Single and paired replacements in an antibody Fv modelled against a MerR family regulator

The target was a MerR family transcriptional regulator from Bacteroidota.

Target sequence: MSNNFVHSSNKTTPSVPYKEVNEDHLKVYYPIGEVAEMLGVNVSLIRYWENEFDALKPVRNKKGNRFFTRNDLEYLRRIHQLVKVQGYTLDGAKKFLEESEQEWKRKQQLVQRLENIRAELQNLKRSLQL

Starting Fv, numbered sequentially along each chain: VH: EVQLVESGGDLVKPGGSLKLSCAASRFKSLLAYMSWVRQTPDKRLEWVATIELFNGDIYYPDSVKGRFTISRDNAKNTLYLQMSSLRSEDTAMYYCARTDLNLKTYWGQGTSVTVSS VL: DVVMTQTPLSLPVSLGDQASISCRSSQSLLLGGGNNNLHWYLQKPGQSPKVLMYKASDRASGVSDRFSGSGSGTDFTLKISRVEAEDLGVYFCSQNQNGRLTFGAGTKLELK

Modelled complex:
Amino acid sequence: MSNNFVHSSNKTTPSVPYKEVNEDHLKVYYPIGEVAEMLGVNVSLIRYWENEFDALKPVRNKKGNRFFTRNDLEYLRRIHQLVKVQGYTLDGAKKFLEESEQEWKRKQQLVQRLENIRAELQNLKRSLQL
Amino acid sequence: EVQLVESGGDLVKPGGSLKLSCAASRFKSLLAYMSWVRQTPDKRLEWVATIELFNGDIYYPDSVKGRFTISRDNAKNTLYLQMSSLRSEDTAMYYCARTDLNLKTYWGQGTSVTVSS
Amino acid sequence: DVVMTQTPLSLPVSLGDQASISCRSSQSLLLGGGNNNLHWYLQKPGQSPKVLMYKASDRASGVSDRFSGSGSGTDFTLKISRVEAEDLGVYFCSQNQNGRLTFGAGTKLELK
């Protein structure tokens, strides 16, 4: 059930909702101070989360300053939602994020197996001329 | 400090169109939702549109879907609500609202829309 | 859709009284980490709504500690320990599901 990322950017075509993300207005990289302001947290908390979440790997310049991609911001937003909004412990948030990724992978594998079974049944039907 | 100031409310006839604007002094963070919420004459609050600023996802309730369009102009820090096919039940005070990552919602002062013959 | 039911709809008080307002949701507002997606707003006469409480029990900045919120899941309560004139107005409970908001009908706190 993954037609959203394959077929369209939105389930409906009301008023072209976010197809119009103006990428000219979006930065490629965000410095840690701006990220802290966007999340409403201290820079030290972002550094702490970087140490605790292996998937969070911001690039660094020659001076060692951290720069976060758009995907890093989405990952940080998910951490914030789990910990600050929903009330997960840090370990609970780590487990949740690991399990969510594994569940997505399992679903994709199951979908592929079901498609293979359907194709095999169609071939059998064709060979029996049903 | 973000201030939200709505404008564009007016008296219109049924079937008419109207475009509301919401000026922000600045968007404090792209990790927020901007919404339109209306207060009908019976003082009830009803959500009518939301845009997630970072990824641009847009949501409407069924009561306005297909008739209302939310949009924004990042350069002007302005949120819009284009309303069409207006009905008498759309009569309300329309508020612009910003919801931060902690789900706190901050409201503008409102602009009045009256749909009447 | 989540239906939010507030009681009472009108709450007459004298200054100095304790006040209690109830909000019930048709679906659990309990989030996976134990917090609740329930928020309170106060609309004073002639003004727009202003955030009072969020996540059921957290006070917004500048809100007096005379206000307290409690409850979990489907049943929530807002209490005011000593009502002052500045507390009069309409209280709304709300939930926010990914920018999709629903509101209770409001409770008007007014002088007897």

All structures and binding outcomes described here were computed, and none was measured.

Trial 1. Heavy-chain Asn55Met replaced a CDR-H2 residue that only grazed target Arg70. Predicted affinity was higher than for the starting design, and the variant became the template, the design used for subsequent replacements. Met55 packed against target Glu74 and made a backbone hydrogen bond to target Lys19, while heavy-chain Leu30, Leu53 and Phe54 gained contacts with target His25. The longer side chain probably helped seat the loop.

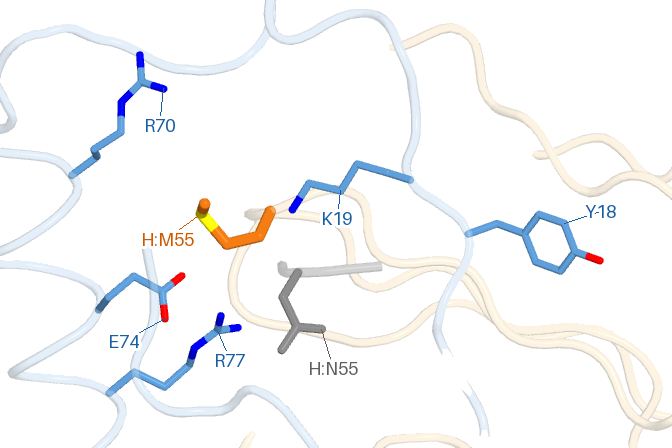
Heavy-chain Asn55Met near target Lys19, Arg70 and Glu74, with the old side chain gray, the new one orange and target residues blue. The close-ups each come from a single predicted structure, whose polar contacts are dashed; some don't hold up in repeat predictions, and the text doesn't count them.

Trial 2. Heavy-chain Leu101Tyr replaced a CDR-H3 leucine that lay against target Leu39, Arg77 and His80 and made a backbone hydrogen bond to target Gln81. The replacement greatly impaired predicted binding. Tyr101 hydrogen-bonded to and packed against Arg77 alone, and the pose shifted. The polar-tipped ring was probably too large for the site.

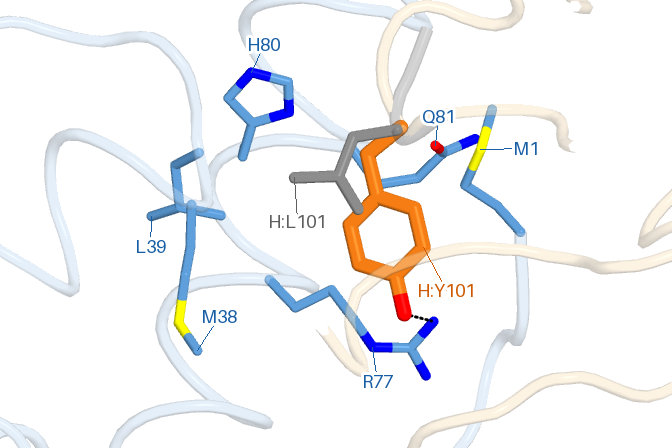
Heavy-chain Leu101Tyr with target Leu39, Arg77, His80 and Gln81.

Trial 3. Light-chain Arg100Leu altered a CDR-L3 residue in marginal contact with target Ser15. The variant was predicted to rank alongside the template and was not kept. Leu100 merely brushed target Pro14, suggesting that this position was too peripheral for its charge to matter.

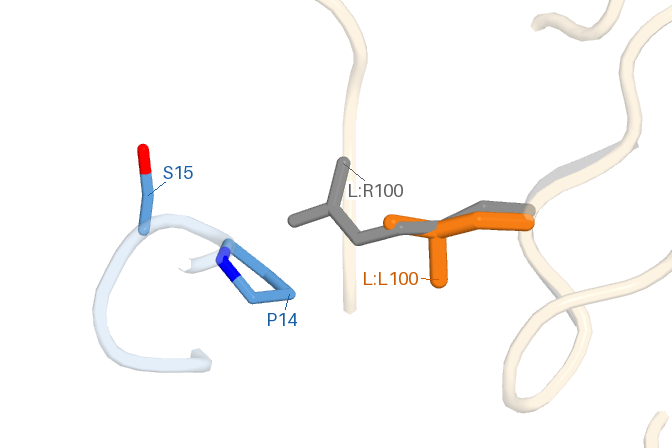
Light-chain Arg100Leu beside target Pro14 and Ser15.

Trial 4. Light-chain Gly32Glu added a side chain where CDR-L1 skimmed target Gln86 and Tyr88. The result was a much looser predicted binder than the template. Glu32 packed against and hydrogen-bonded to Tyr88, but the backbone bond between light-chain Gly33 and target Gln86 disappeared. The loop may have needed glycine's conformational freedom.

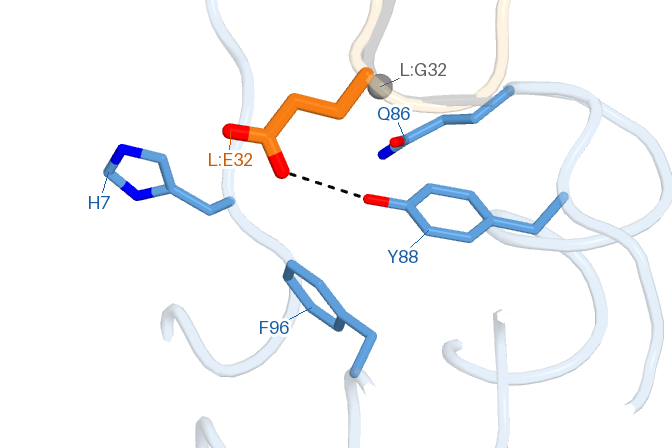
Light-chain Gly32Glu near target Gln86 and Tyr88.

Trial 5. Heavy-chain Leu103Phe enlarged a CDR-H3 residue resting on target Val85. Placed in the template, it shifted predicted binding unfavorably. Phe103 still rested on Val85, so the contacts did not explain the decline.

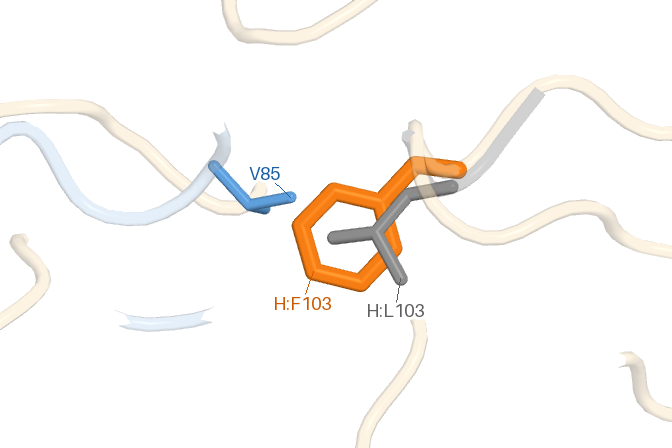
Heavy-chain Leu103Phe beside target Val85.

Trial 6. Heavy-chain Leu31Trp replaced a CDR-H1 leucine packed against target Met38, Leu39 and Arg77. Predicted affinity was similar to that of the template, which was retained. Trp31 also reached target Leu73 and Glu74, and heavy-chain Tyr33 gained a hydrogen bond to Arg77. Losses may have offset these gains, including the salt bridge from heavy-chain Glu52 to Arg77 and the hydrogen bond from heavy-chain Ser29 to the Met38 backbone.

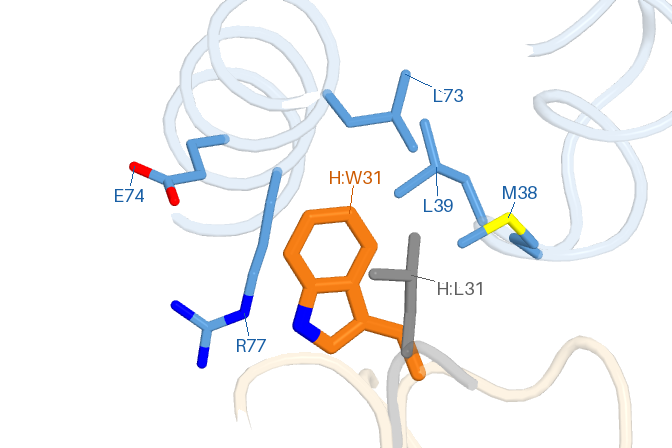
Heavy-chain Leu31Trp with target Met38, Leu39, Leu73, Glu74 and Arg77.

Trial 7. Light-chain Gly32Arg returned to the glycine at the edge of target Gln86 and Tyr88. It severely weakened modelled binding. Arg32 packed against Tyr88, while heavy-chain Leu101 lost its backbone bond to target Gln81. Since both charges fared badly here, added bulk or lost flexibility seemed a likelier cause than the sign of the charge.

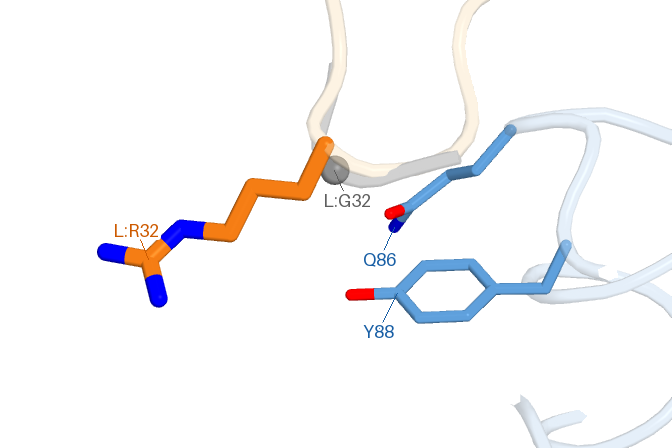
Light-chain Gly32Arg near target Gln86 and Tyr88.

Trial 8. Light-chain Asn35Thr changed a CDR-L1 residue that packed against target Val85 and Gln86 and hydrogen-bonded to the backbone of each. The variant was predicted to rank far below the template. Thr35 kept these contacts and added another bond to the Gln86 backbone, but the pose shifted and heavy-chain Leu30, Leu53 and Phe54 lost their contacts with target His25. The shorter, branched side chain may have satisfied its partners only by repositioning the Fv.

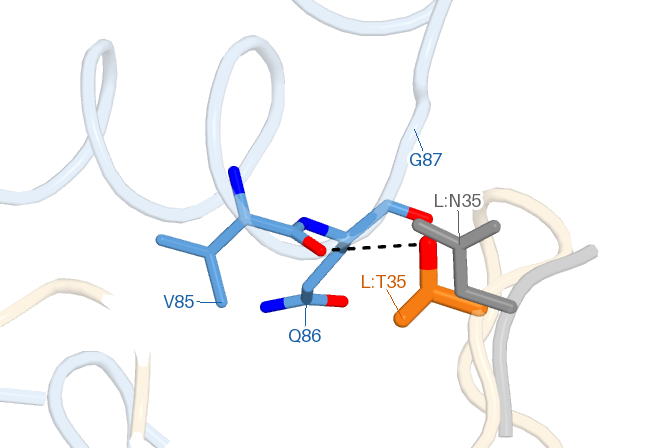
Light-chain Asn35Thr with target Val85, Gln86 and Gly87, the earlier binder superimposed on the new pose.

Trial 9. Heavy-chain Ile58Thr replaced a CDR-H2 residue that lay against target Tyr18 and Glu20 and paired with the Tyr18 backbone. The resulting Fv was a looser predicted binder than the template. Thr58 made no steady target contact, the pose moved, and heavy-chain Met55 lost its bond to target Lys19. Isoleucine's larger nonpolar surface probably helped hold this target loop against CDR-H2.

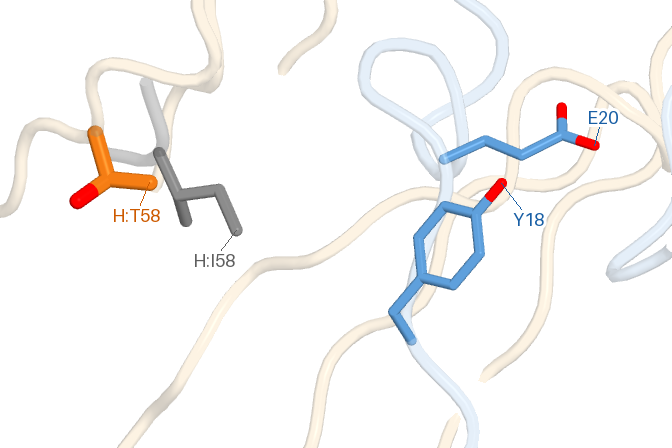
Heavy-chain Ile58Thr near target Tyr18 and Glu20.

Trial 10. Heavy-chain Leu101Thr shortened the residue that contacted target Leu39, Arg77, His80 and Gln81. In the template, it shifted predicted binding sharply downward. Thr101 touched only His80, and the pose changed. Together with the tyrosine result, this suggested a site suited to a nonpolar side chain of leucine's size.

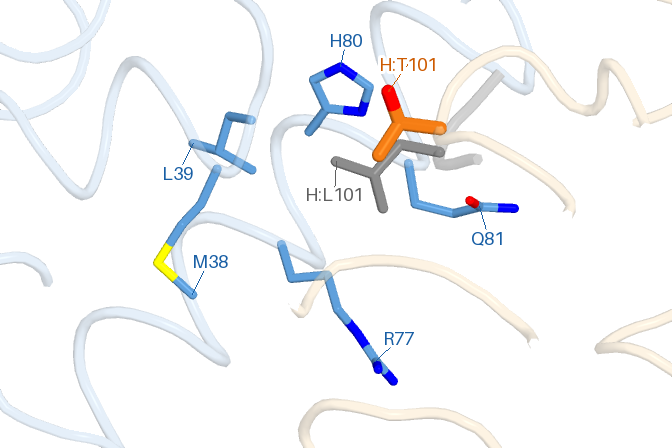
Heavy-chain Leu101Thr with target Leu39, Arg77, His80 and Gln81.

Trial 11. Light-chain Lys55Thr replaced a CDR-L2 lysine that packed against target Val85 and hydrogen-bonded to the backbone of target Lys84. Predicted affinity was lower than the template's. Thr55 scarcely reached Val85 and lost the bond, while heavy-chain Phe54 and Met55 lost their packing against target Glu74. Lysine's length and amino group probably suited the exposed carbonyls near the end of this target helix.

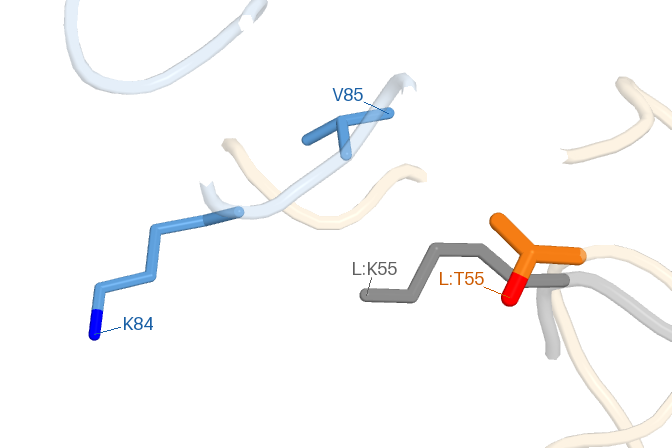
Light-chain Lys55Thr beside target Lys84 and Val85.

Trial 12. Heavy-chain Phe54Met + light-chain Gly33Thr changed two loops together. Phe54 had packed against target Leu26, Tyr30, Met38, Leu73 and Glu74, with a backbone bond to target His25, and Gly33 had paired with the backbone of target Gln86. The combination greatly impaired predicted binding. No reliable pose emerged, and the loss could not be assigned to either replacement.

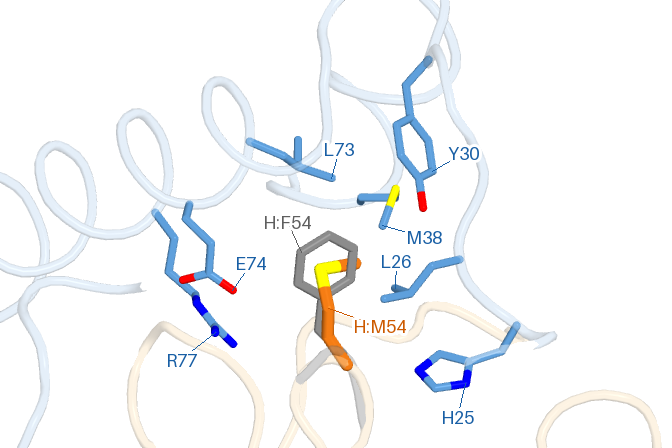
Heavy-chain Phe54Met, superimposed on the earlier pose, with target His25, Leu26, Tyr30, Met38, Leu73 and Glu74.

Trial 13. Heavy-chain Leu31Gln put a polar amide where leucine had met target Met38, Leu39 and Arg77. The variant was predicted to rank far below the template. Gln31 made no lasting target contact, and heavy-chain Leu30, Leu53 and Phe54 lost their hold on target His25. Given that tryptophan was tolerated, hydrophobic character appeared more important here than size.

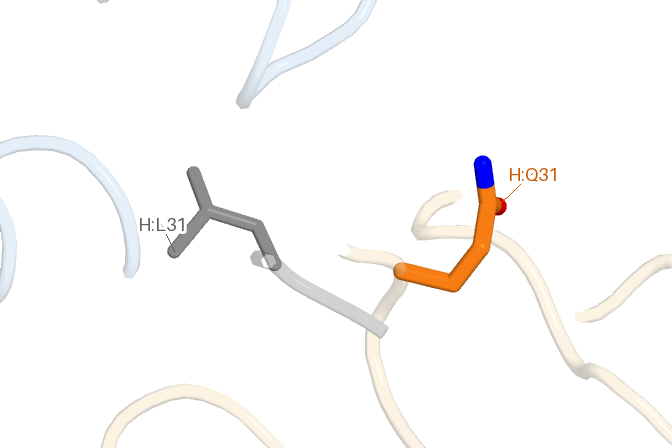
Heavy-chain Leu31Gln, with the earlier binder superimposed on the new pose and no target residue near enough to be drawn.

Trial 14. Light-chain Gly33Arg replaced, this time alone, the glycine paired with the backbone of target Gln86. The result was a far looser predicted binder than the template. As in trial 12, the Fv could not be placed with confidence. This close backbone approach may have required glycine, although no dependable contacts were available to show why.

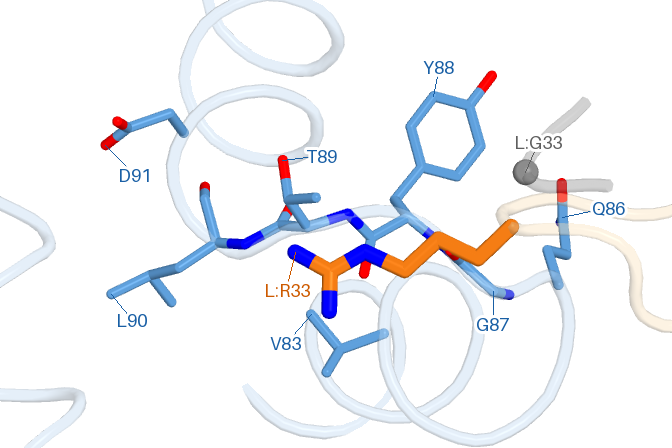
Light-chain Gly33Arg, superimposed on the earlier pose, near target Gln86, Gly87 and Tyr88.

Trial 15. Heavy-chain Glu52Asp + Phe54Leu shortened two CDR-H2 residues. Glu52 had formed a salt bridge with target Arg77, and Phe54 had contacted target His25, Leu26, Tyr30, Met38, Leu73 and Glu74. The pair shifted predicted binding favorably and was carried into the template. In an altered pose, Asp52 kept the salt bridge despite lying near the like charge of Glu74, and Leu54 packed against target Arg70, Leu73, Glu74 and Arg77. The smaller residues may have fitted this helix face better, but their contributions were not separated.

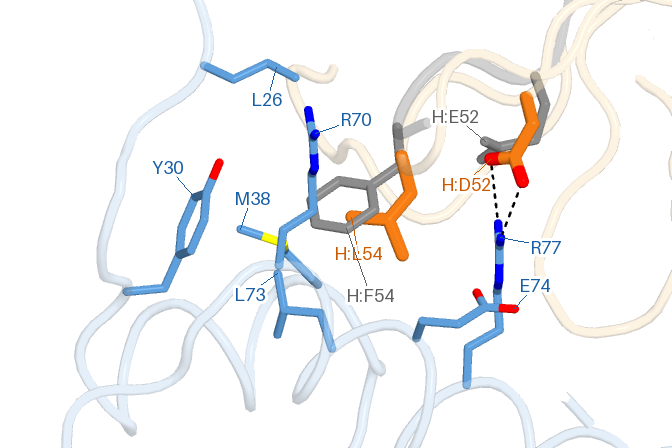
Heavy-chain Glu52Asp + Phe54Leu with target Arg70, Leu73, Glu74 and Arg77.

Trial 16. Heavy-chain Leu31Phe + Leu54Phe introduced rings where Leu31 had touched target Met38 and Leu39, and Leu54 had touched target Arg70, Leu73, Glu74 and Arg77. Predicted affinity was similar to the template's, and the pair was not kept. Phe31 additionally reached Leu73 and Arg77, while Phe54 added packing against target Leu26 and a backbone bond to target His25. The surface apparently accommodated both rings, but broader contact brought no net gain.

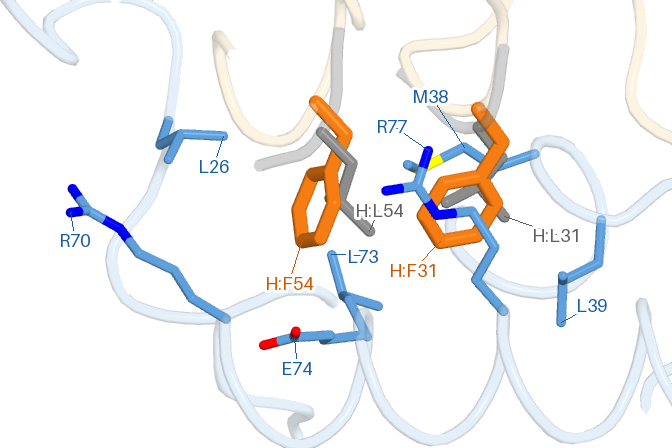
Heavy-chain Leu31Phe + Leu54Phe with target Leu26, Met38, Leu39, Leu73 and Arg77.

Trial 17. Heavy-chain Ser29Asn changed a CDR-H1 residue that lay against target Met38. It improved predicted binding and was retained. Asn29 made the same contact, while heavy-chain framework residue Asn74 gained packing against target Leu26 and a hydrogen bond to the backbone of target Asp24. The benefit may therefore have been indirect.

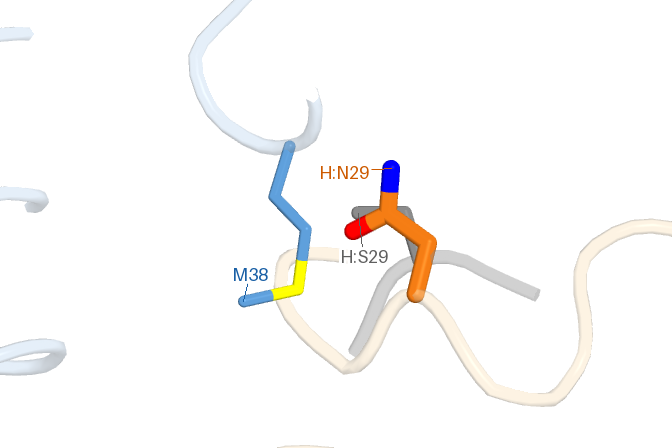
Heavy-chain Ser29Asn beside target Met38.

The best design carried heavy-chain Ser29Asn + Glu52Asp + Phe54Leu + Asn55Met and an unchanged light chain. Its interface was modelled with confidence, and its predicted binding was far better than that of the starting Fv.

Final sequence: VH: EVQLVESGGDLVKPGGSLKLSCAASRFKNLLAYMSWVRQTPDKRLEWVATIDLLMGDIYYPDSVKGRFTISRDNAKNTLYLQMSSLRSEDTAMYYCARTDLNLKTYWGQGTSVTVSS VL: DVVMTQTPLSLPVSLGDQASISCRSSQSLLLGGGNNNLHWYLQKPGQSPKVLMYKASDRASGVSDRFSGSGSGTDFTLKISRVEAEDLGVYFCSQNQNGRLTFGAGTKLELK

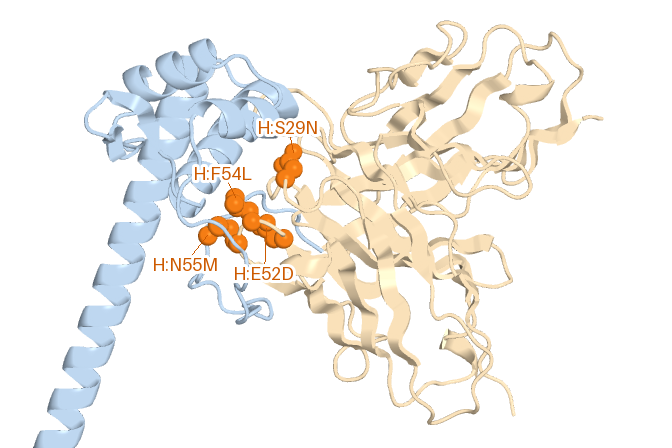
The final complex, with the target pale blue, the binder pale orange and side chains that differ from the start as orange spheres.

Against the target helices, the predictions favored leucine at heavy-chain 101 and 103 and a hydrophobic residue at heavy-chain 31, facing target Met38 and Leu39. In CDR-H2, they favored Met55 against target Glu74, Ile58 against target Tyr18, and the pairing of Leu54 with Asp52, which bridged to target Arg77. Asparagine was preferred to serine at heavy-chain 29. Around target Lys84 to Gln86, they favored the backbone-directed hydrogen bonds of light-chain Lys55 and Asn35, with glycine kept at light-chain 32 and 33. The changes to avoid were added side chains at those glycines, threonine at light-chain 35 or 55, polar replacements at heavy-chain 31, 58 or 101, and aromatic rings at heavy-chain 101 or 103.